# Edits to a minibinder against bS18-alanine N-acetyltransferase

The target was bacterial [ribosomal protein bS18]-alanine N-acetyltransferase.

Target sequence: MNTEFWKAGDRTSTVLSVTDLQTDFAMRRMRPSDLDVVVQNEALAVAEHPWNKRVFIDCLRAGYQCWVLGNNDRLIGHGVMSVAIGESHLLTLCVHPDYQRAGHGRRILQFLLERAQREEAEVCYLEVRSSNETAKSLYRSMGFLPIGERKNYYPSEHGREDAIIMSRQLP

Starting binder sequence: MSKKSPQELFLESANLSKEIEELVKGLPDKKELKKEFKKIRKATKKDWEKMNEKLTKFVEKLKKKQ

Predicted complex (target, then binder):
């Protein structure tokens, strides 16, 4: 079977594609044409300071690992990872609210960690708010451990929140 | 002179690391320079503002070696 047979040019109106199934999401590289949807998903999923389109454009231009999870009909998540000089940094990880708590965040992160290993990263770093228990639980389950904490790192008139830096060694 | 958020500092650090990687590729002592980079990261791991300050100075050093 020719794998190109599954591209849009080979589909007919009577053929149900794999992309019509809710569980048939796949990872692919983020494209500039994705960014309106990516920014919309970022705004829906991130409570404070969601990334705007400019930040994603900068990441694409910098050659970062920018990937989306989706099918022909929708993008349900994305992740951006920088890989440089033996290190990797998870910069954003986002799953559309309607698709959260179904393992998609783990799937995106696992994919990105495998990419980082192929590019010879020895470690992956991330930064997470100390109050984000859901994200911390996911990261610990994937082998991330805290390596530093800055108490009251986020100054404001009405409150401060600690930042936790976590890392995972990559074999 | 507003203070950068932790997310901005983290992104800045990743950008500096990428720039250092590109600058080091063109230099004959890249193995030693990568060790110097790792020392900066380890020594300043808990203070991202100080880390980025040292990484910026390292980038300036690498540009002069070009």
């Amino acid at each position: 079977m020719n794998t190109e047979f599954w591209k849009a040019g080979d589909r007919t109106s009577t053929v149900l594609s794999v992309t019509d199934l809710q569980t048939d999401f796949a990872m692919r590289r983020m494209r500039p044409s994705d960014l309106d949807v990516v920014v919309q998903n970022e705004a829906l999923a991130v409570a404070e300071h969601p990334w705007n389109k400019r930040v994603f454009i900068d990441c694409l231009r910098a050659g970062y690992q920018c990937w989306v999870l989706g099918n022909n009909d929708r993008l349900i998540g994305h992740g951006v990872m920088s890989v440089a000089i033996g290190e990797s940094h998870l910069l954003t990880l986002c799953v559309h609210p309607d698709y959260q708590r179904a393992g998609h965040g783990r799937r995106i992160l696992q994919f990105l960690l495998e990419r980082a290993q192929r590019e010879e990263a020895e470690v992956c770093y991330l930064e997470v708010r100390s109050s984000n228990e859901t994200a911390k639980s996911l990261y610990r389950s994937m082998g991330f451990l805290p390596i530093g904490e800055r108490k009251n790192y986020y100054p404001s008139e009405h409150g401060r929140e600690d930042a936790i830096i976590m890392s995972r060694q990559l074999p | 002179m507003s203070k950068k958020s932790p997310q901005e500092l983290f992104l800045e650090s990743a950008n500096l690391s990428k720039e250092i990687e590109e600058l080091v590729k063109g230099l004959p002592d890249k193995k030693e320079l990568k060790k110097e980079f790792k020392k900066i990261r380890k020594a300043t791991k808990k203070d991202w503002e100080k880390m980025n300050e040292k990484l910026t100075k390292f980038v300036e050093k690498l540009k002069k070696k070009q």

Nothing was measured at the bench; all structures and effects on binding were computed predictions.

## Step 1: Phe37 to Asp

With Phe37 changed to Asp, predicted affinity was lower than that of the parent, meaning the best design so far, here the starting sequence. Phe37, on the binder's second helix, had rested against target Ile85 and Glu87, whereas the variant could not be placed reliably. A carboxylate probably made a poor neighbour for both a hydrophobic side chain and another acid. The edit was dropped.

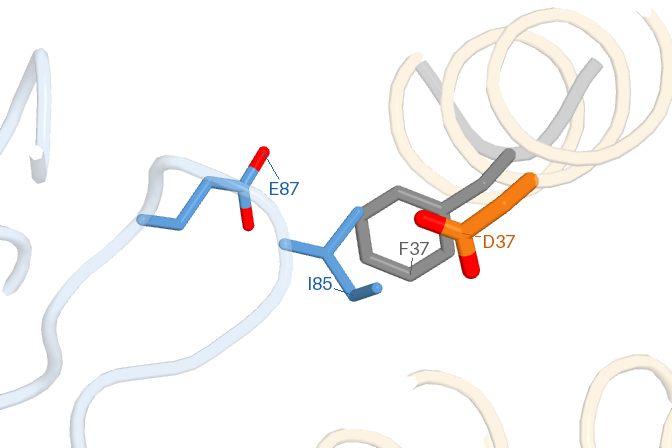
Phe37 to Asp, with the old side chain in gray, the new one in orange, and target Ile85 and Glu87 in blue. Dashes in these pictures mark polar contacts in a single prediction; a bond that most other predictions lack is treated as absent in the text.

## Step 2: Ala14 to His

The Ala14 to His variant was predicted to be a worse binder than the parent and was set aside. On the binder's first helix, the alanine methyl had nestled against target His89 and Leu91. Histidine gave no dependable binding geometry, which suggested too little room for a ring.

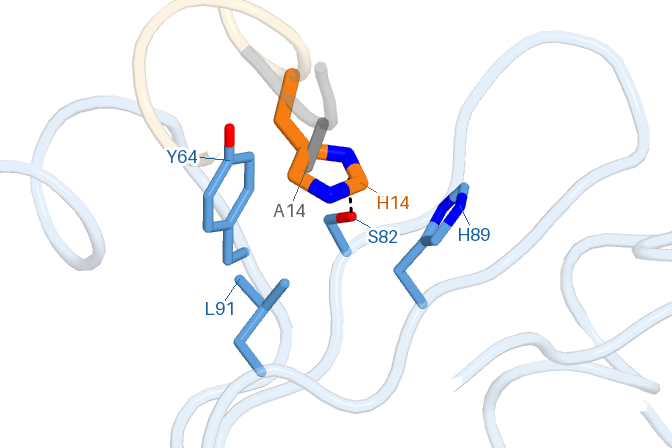
Ala14 to His, beside target Tyr64, Ser82, His89 and Leu91.

## Step 3: Asn15 to Phe

The modelled complex bearing Asn15 to Phe was about as tight as the parent's, so asparagine stayed. This first-helix residue had made hydrogen bonds to target Tyr64 through both backbone and side chain, while phenylalanine only grazed target Ala62 and Tyr64. Those bonds apparently contributed little net stability, as often happens where water can substitute.

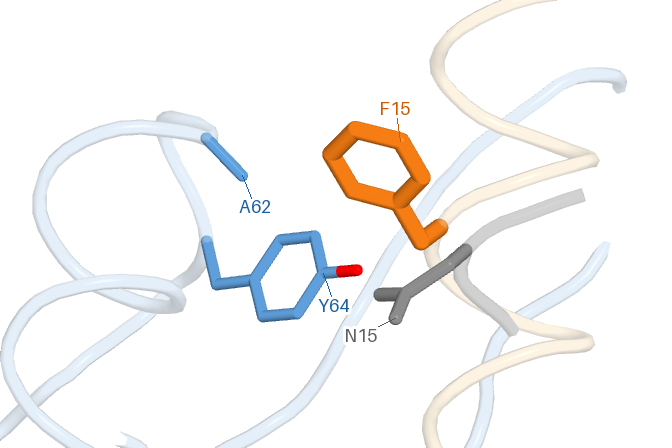
Asn15 to Phe, near target Ala62 and Tyr64.

## Step 4: Lys46 to Gly

Following Lys46 to Gly, the binder was expected to hold the target about as tightly as the parent did. In the loop after the second helix, lysine's contact with target Gly148 gave way to a hydrogen bond from the glycine backbone to target Arg150. Elsewhere, binder Lys38 lost its salt bridge to target Glu122, and binder Phe37 and Arg41 stopped packing against target Glu87. Gains and losses may have cancelled, and the edit was not kept.

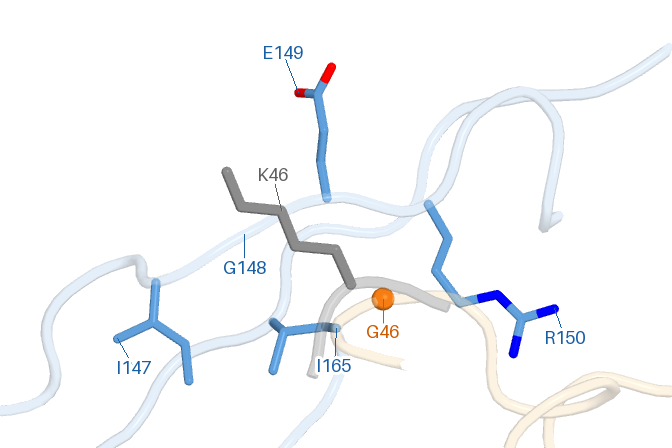
Lys46 to Gly, alongside target Ile147, Gly148, Glu149, Arg150 and Ile165.

## Step 5: Glu21 to Ser and Lys45 to Glu

For Glu21 to Ser with Lys45 to Glu, computed affinity was similar to the parent's, and neither edit was carried forward. Glu21, on the first helix, had lain across target Ala84 and Ile85 and hydrogen-bonded to the latter's backbone; serine hardly reached either. In the binder's loop, Glu45 settled against target Ile147, which lysine had only brushed, and binder Trp48 gained contact with target Tyr125. Either Glu21's contacts were dispensable or the new ones compensated.

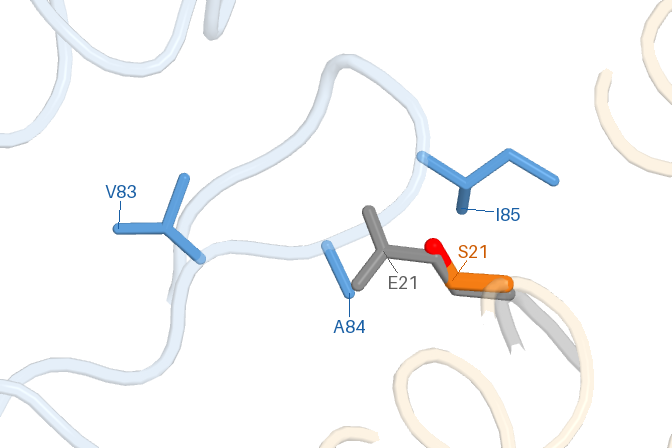
Glu21 to Ser, beside target Val83, Ala84 and Ile85.

## Step 6: Phe37 to Tyr and Arg41 to Lys

The variant combining Phe37 to Tyr and Arg41 to Lys was a better predicted binder and became the parent. Both edits lay on the second helix. Tyrosine preserved the ring's packing against target Ile85 and Glu87 and added a hydrogen bond to Glu87. Lysine retained arginine's salt bridge to that glutamate, but gave up the packing against it and a hydrogen bond to target His89. The pair may have suited the carboxylate better, though neither edit could be credited alone.

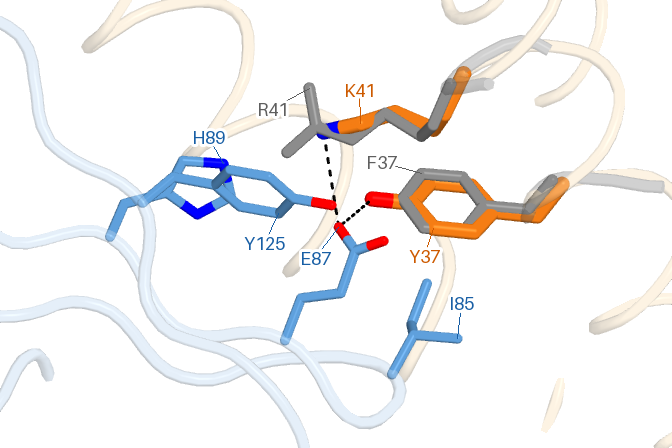
Phe37 to Tyr and Arg41 to Lys, with target Ile85, Glu87, His89 and Tyr125.

## Step 7: Glu21 to Leu

The complex bearing Glu21 to Leu was predicted to be far looser than the parent's, and the edit was discarded. Glutamate had offered methylenes to target Ala84 and Ile85 and a polar tip to the Ile85 backbone. With leucine, no convincing arrangement emerged. Since serine had been tolerated, albeit alongside another edit, the lost hydrogen bond seemed only part of the story: a branched, nonpolar group may also have crowded that backbone.

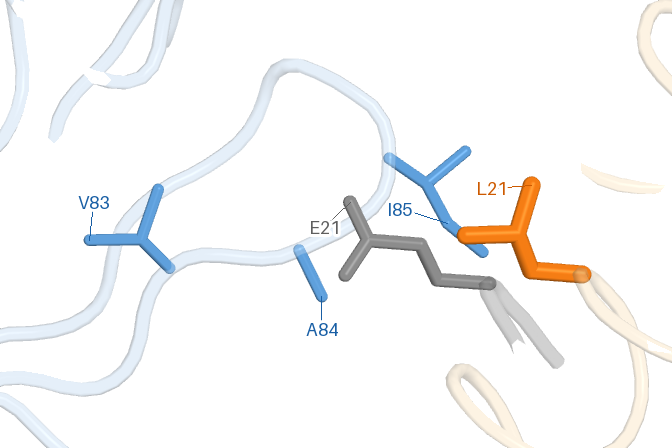
Glu21 to Leu, next to target Val83, Ala84 and Ile85.

## Step 8: Ala14 to Trp

After Ala14 to Trp, the binder was expected to bind much less tightly, so the parent stood. Alanine had sat against target Leu91, and the tryptophan variant's position on the target was uncertain. As with histidine, the simplest reading was steric: the first helix probably ran too close to the target to admit an indole.

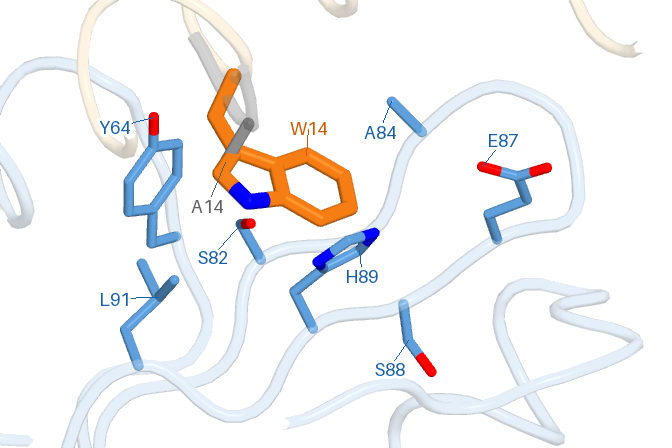
Ala14 to Trp, among target residues including Tyr64, Ser82, His89 and Leu91.

## Step 9: Glu21 to Tyr

With Glu21 changed to Tyr, predicted affinity fell far below the parent's, and glutamate was retained. No trustworthy placement replaced the one in which Glu21 engaged target Ala84 and Ile85. Tyrosine can form hydrogen bonds, but its hydroxyl sits beyond a rigid ring. Together with leucine and serine, it suggested a site intolerant of hydrophobic bulk.

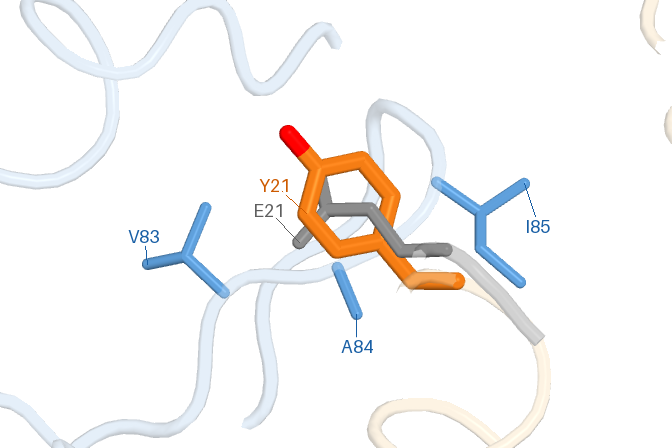
Glu21 to Tyr, with target Val83, Ala84 and Ile85.

## Step 10: Trp48 to Ala

The Trp48 to Ala variant was modelled as a better binder than the parent and took its place. On the third helix, alanine still touched target Arg150, as tryptophan had. Binder Lys45 gained a hydrogen bond to the backbone of target Ile147, while binder Phe10 lost contact with target Tyr125. Removing the indole may have let the neighbouring binder loop settle against the target strand.

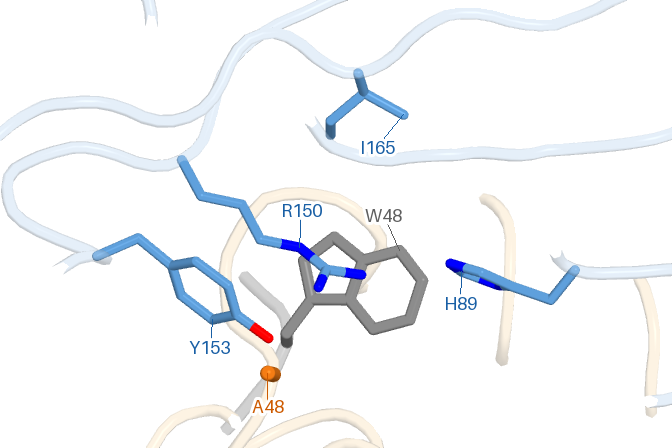
Trp48 to Ala, near target His89, Arg150, Tyr153 and Ile165.

## Step 11: Leu11 to Ile and Tyr37 to Val

The computed complex bearing Leu11 to Ile and Tyr37 to Val was looser than the parent's, and both edits were dropped. On the first helix, Leu11 had only skimmed target Val55, Cys59 and Tyr64, whereas isoleucine packed against target Trp51 and Val55. Valine, like tyrosine, met target Ile85.

Around them, binder Ser17 gained contact with that isoleucine and binder Ile20 lost it. Binder Lys38 reached target Glu87, and binder Lys3 moved away from the like charge of target Arg160. These mostly favorable-looking changes did not explain the result. Both new residues were beta-branched, which tends to destabilize helices, but neither could be singled out.

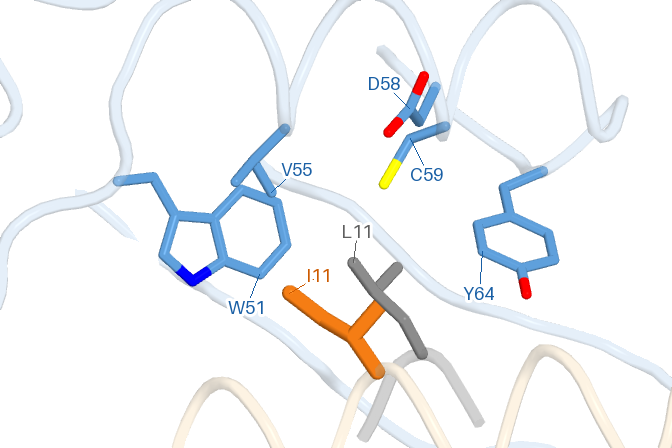
Leu11 to Ile, facing target Trp51, Val55, Asp58, Cys59 and Tyr64.

## Step 12: Tyr37 to Phe

Following Tyr37 to Phe, the binder was predicted to bind about as tightly as the parent, which kept its tyrosine. Either ring leaned on target Ile85. Binder Lys38 also gained contact there, and binder Lys3 drew away from target Arg160. Tyrosine's hydrogen bond to target Glu87 was already absent in this parent, consistent with the hydroxyl mattering little in this background.

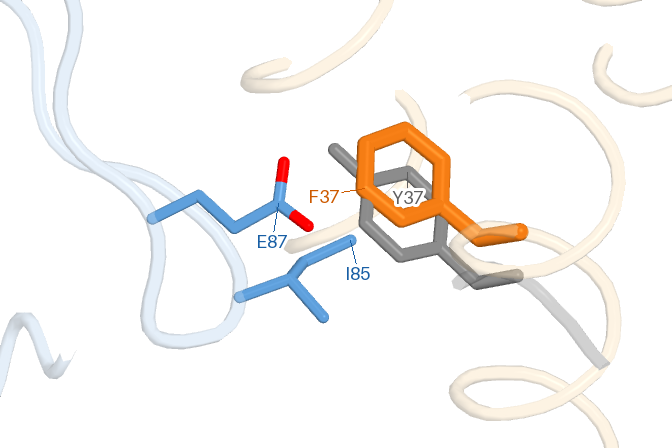
Tyr37 to Phe, beside target Ile85 and Glu87.

## Step 13: Phe10 to Ala

With Phe10 changed to Ala, predicted affinity was far higher, and this variant became the parent. The first-helix phenylalanine had pressed against target Trp51 and Leu91, while alanine made only glancing contact with target Leu91 and Tyr153. Lost packing could not by itself account for such a gain. Possibly the ring had acted as a wedge, preventing the rest of the helix from seating comfortably.

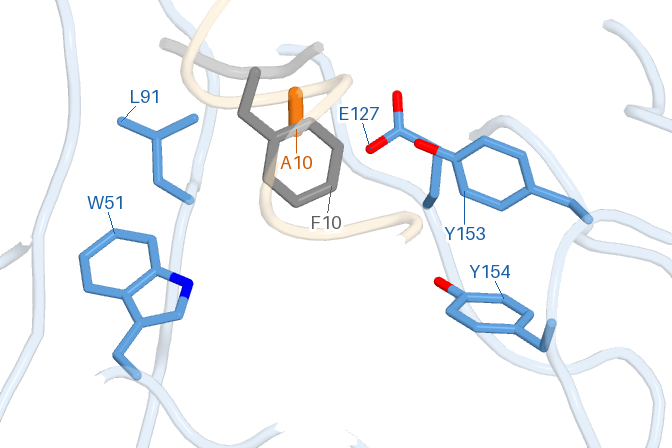
Phe10 to Ala, among target Trp51, Leu91, Glu127, Tyr153 and Tyr154.

## Step 14: Ala14 to Phe

The Ala14 to Phe variant was a far worse predicted binder than the parent and was not kept. Alanine had fitted against target Tyr64 and Leu91, its backbone hydrogen-bonded to Tyr64. With phenylalanine the binder adopted a different orientation, and the ring met target His89, Tyr125, Glu127 and Ile165. Those contacts probably reflected displacement from a site too cramped for it, in line with histidine and tryptophan.

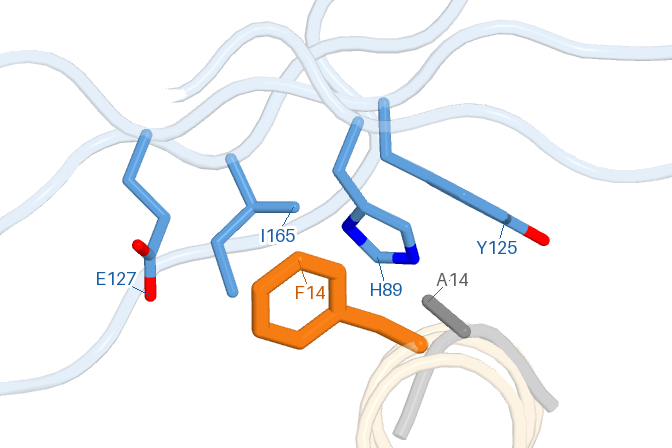
Ala14 to Phe, with the old binder laid onto the new pose near target His89, Tyr125, Glu127 and Ile165.

## Step 15: Gln7 to Asn

The complex bearing Gln7 to Asn was predicted to be about as tight as the parent's, so glutamine remained. Near the start of the first helix, both amides hydrogen-bonded to the backbone of target His49 and lay against target Trp51. The shorter asparagine lost the packing against His49, apparently at little cost.

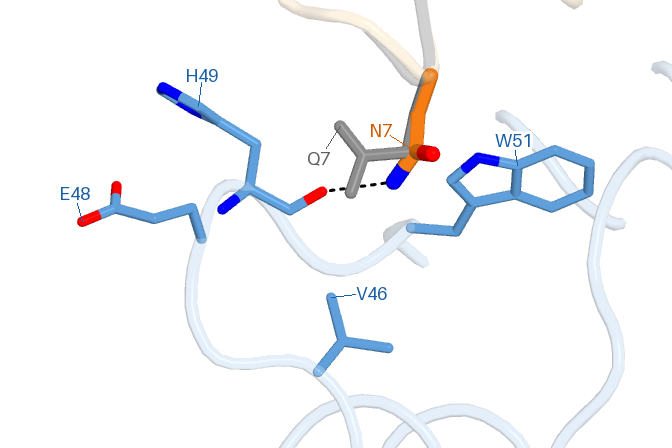
Gln7 to Asn, near target Val46, Glu48, His49 and Trp51.

## Step 16: Ile20 to Lys

After Ile20 to Lys, the binder was expected to hold the target far less tightly than the parent did, and the edit was rejected. From the first helix, Ile20 had joined binder Glu21, Lys34 and Tyr37 around target Ile85. The lysine variant could not be positioned with confidence. A charge there probably spoiled the hydrophobic contact, and may also have disturbed packing between the binder's helices.

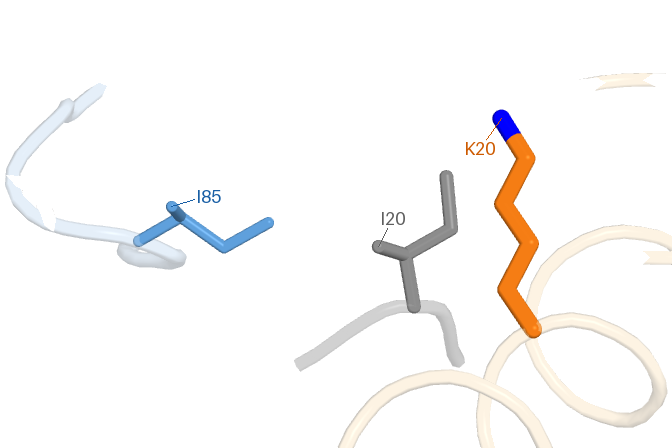
Ile20 to Lys, with the variant laid onto the earlier design's pose beside target Ile85.

## The final design and what the target wants

The best design was the one from step 13, carrying Phe10 to Ala, Phe37 to Tyr, Arg41 to Lys and Trp48 to Ala. It was predicted to bind far better than the start, and its interface was modelled with confidence.

Final sequence: MSKKSPQELALESANLSKEIEELVKGLPDKKELKKEYKKIKKATKKDAEKMNEKLTKFVEKLKKKQ

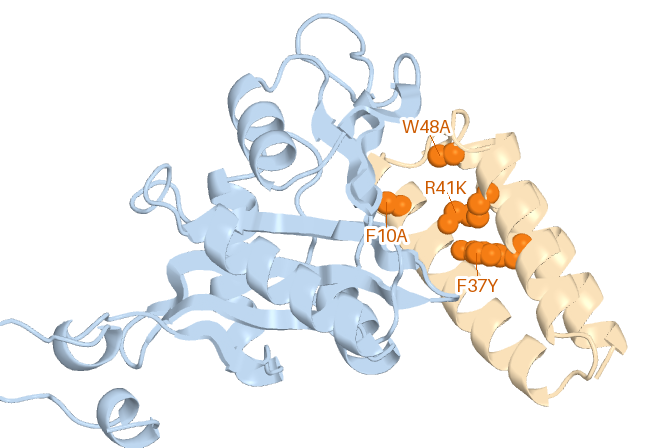
The whole final complex, with the target in pale blue, the binder in pale orange and side chains differing from the start as orange spheres.

The predictions favored a binder that surrounded target Ile85 with nonpolar surface: isoleucine at binder position 20, either phenylalanine or tyrosine at 37, and the aliphatic stems of Lys34 and Lys38. At the edges, binder Glu21 bonded to the Ile85 backbone and binder Lys41 paired with target Glu87. Further contacts came from binder Pro6 against target Tyr153, Tyr154 and Pro155, an amide at binder position 7 beside target His49, and binder Lys45 along target Ile147 and Arg150. Binder positions 15 and 46 tolerated the substitutions tried.

The predictions also favored small side chains, with alanine preferred to every aromatic tried at binder positions 10, 14 and 48. The things to avoid were rings at those positions, especially 10 and 14, hydrophobic bulk at 21, lysine at 20, aspartate at 37, and the combination of isoleucine at 11 with valine at 37.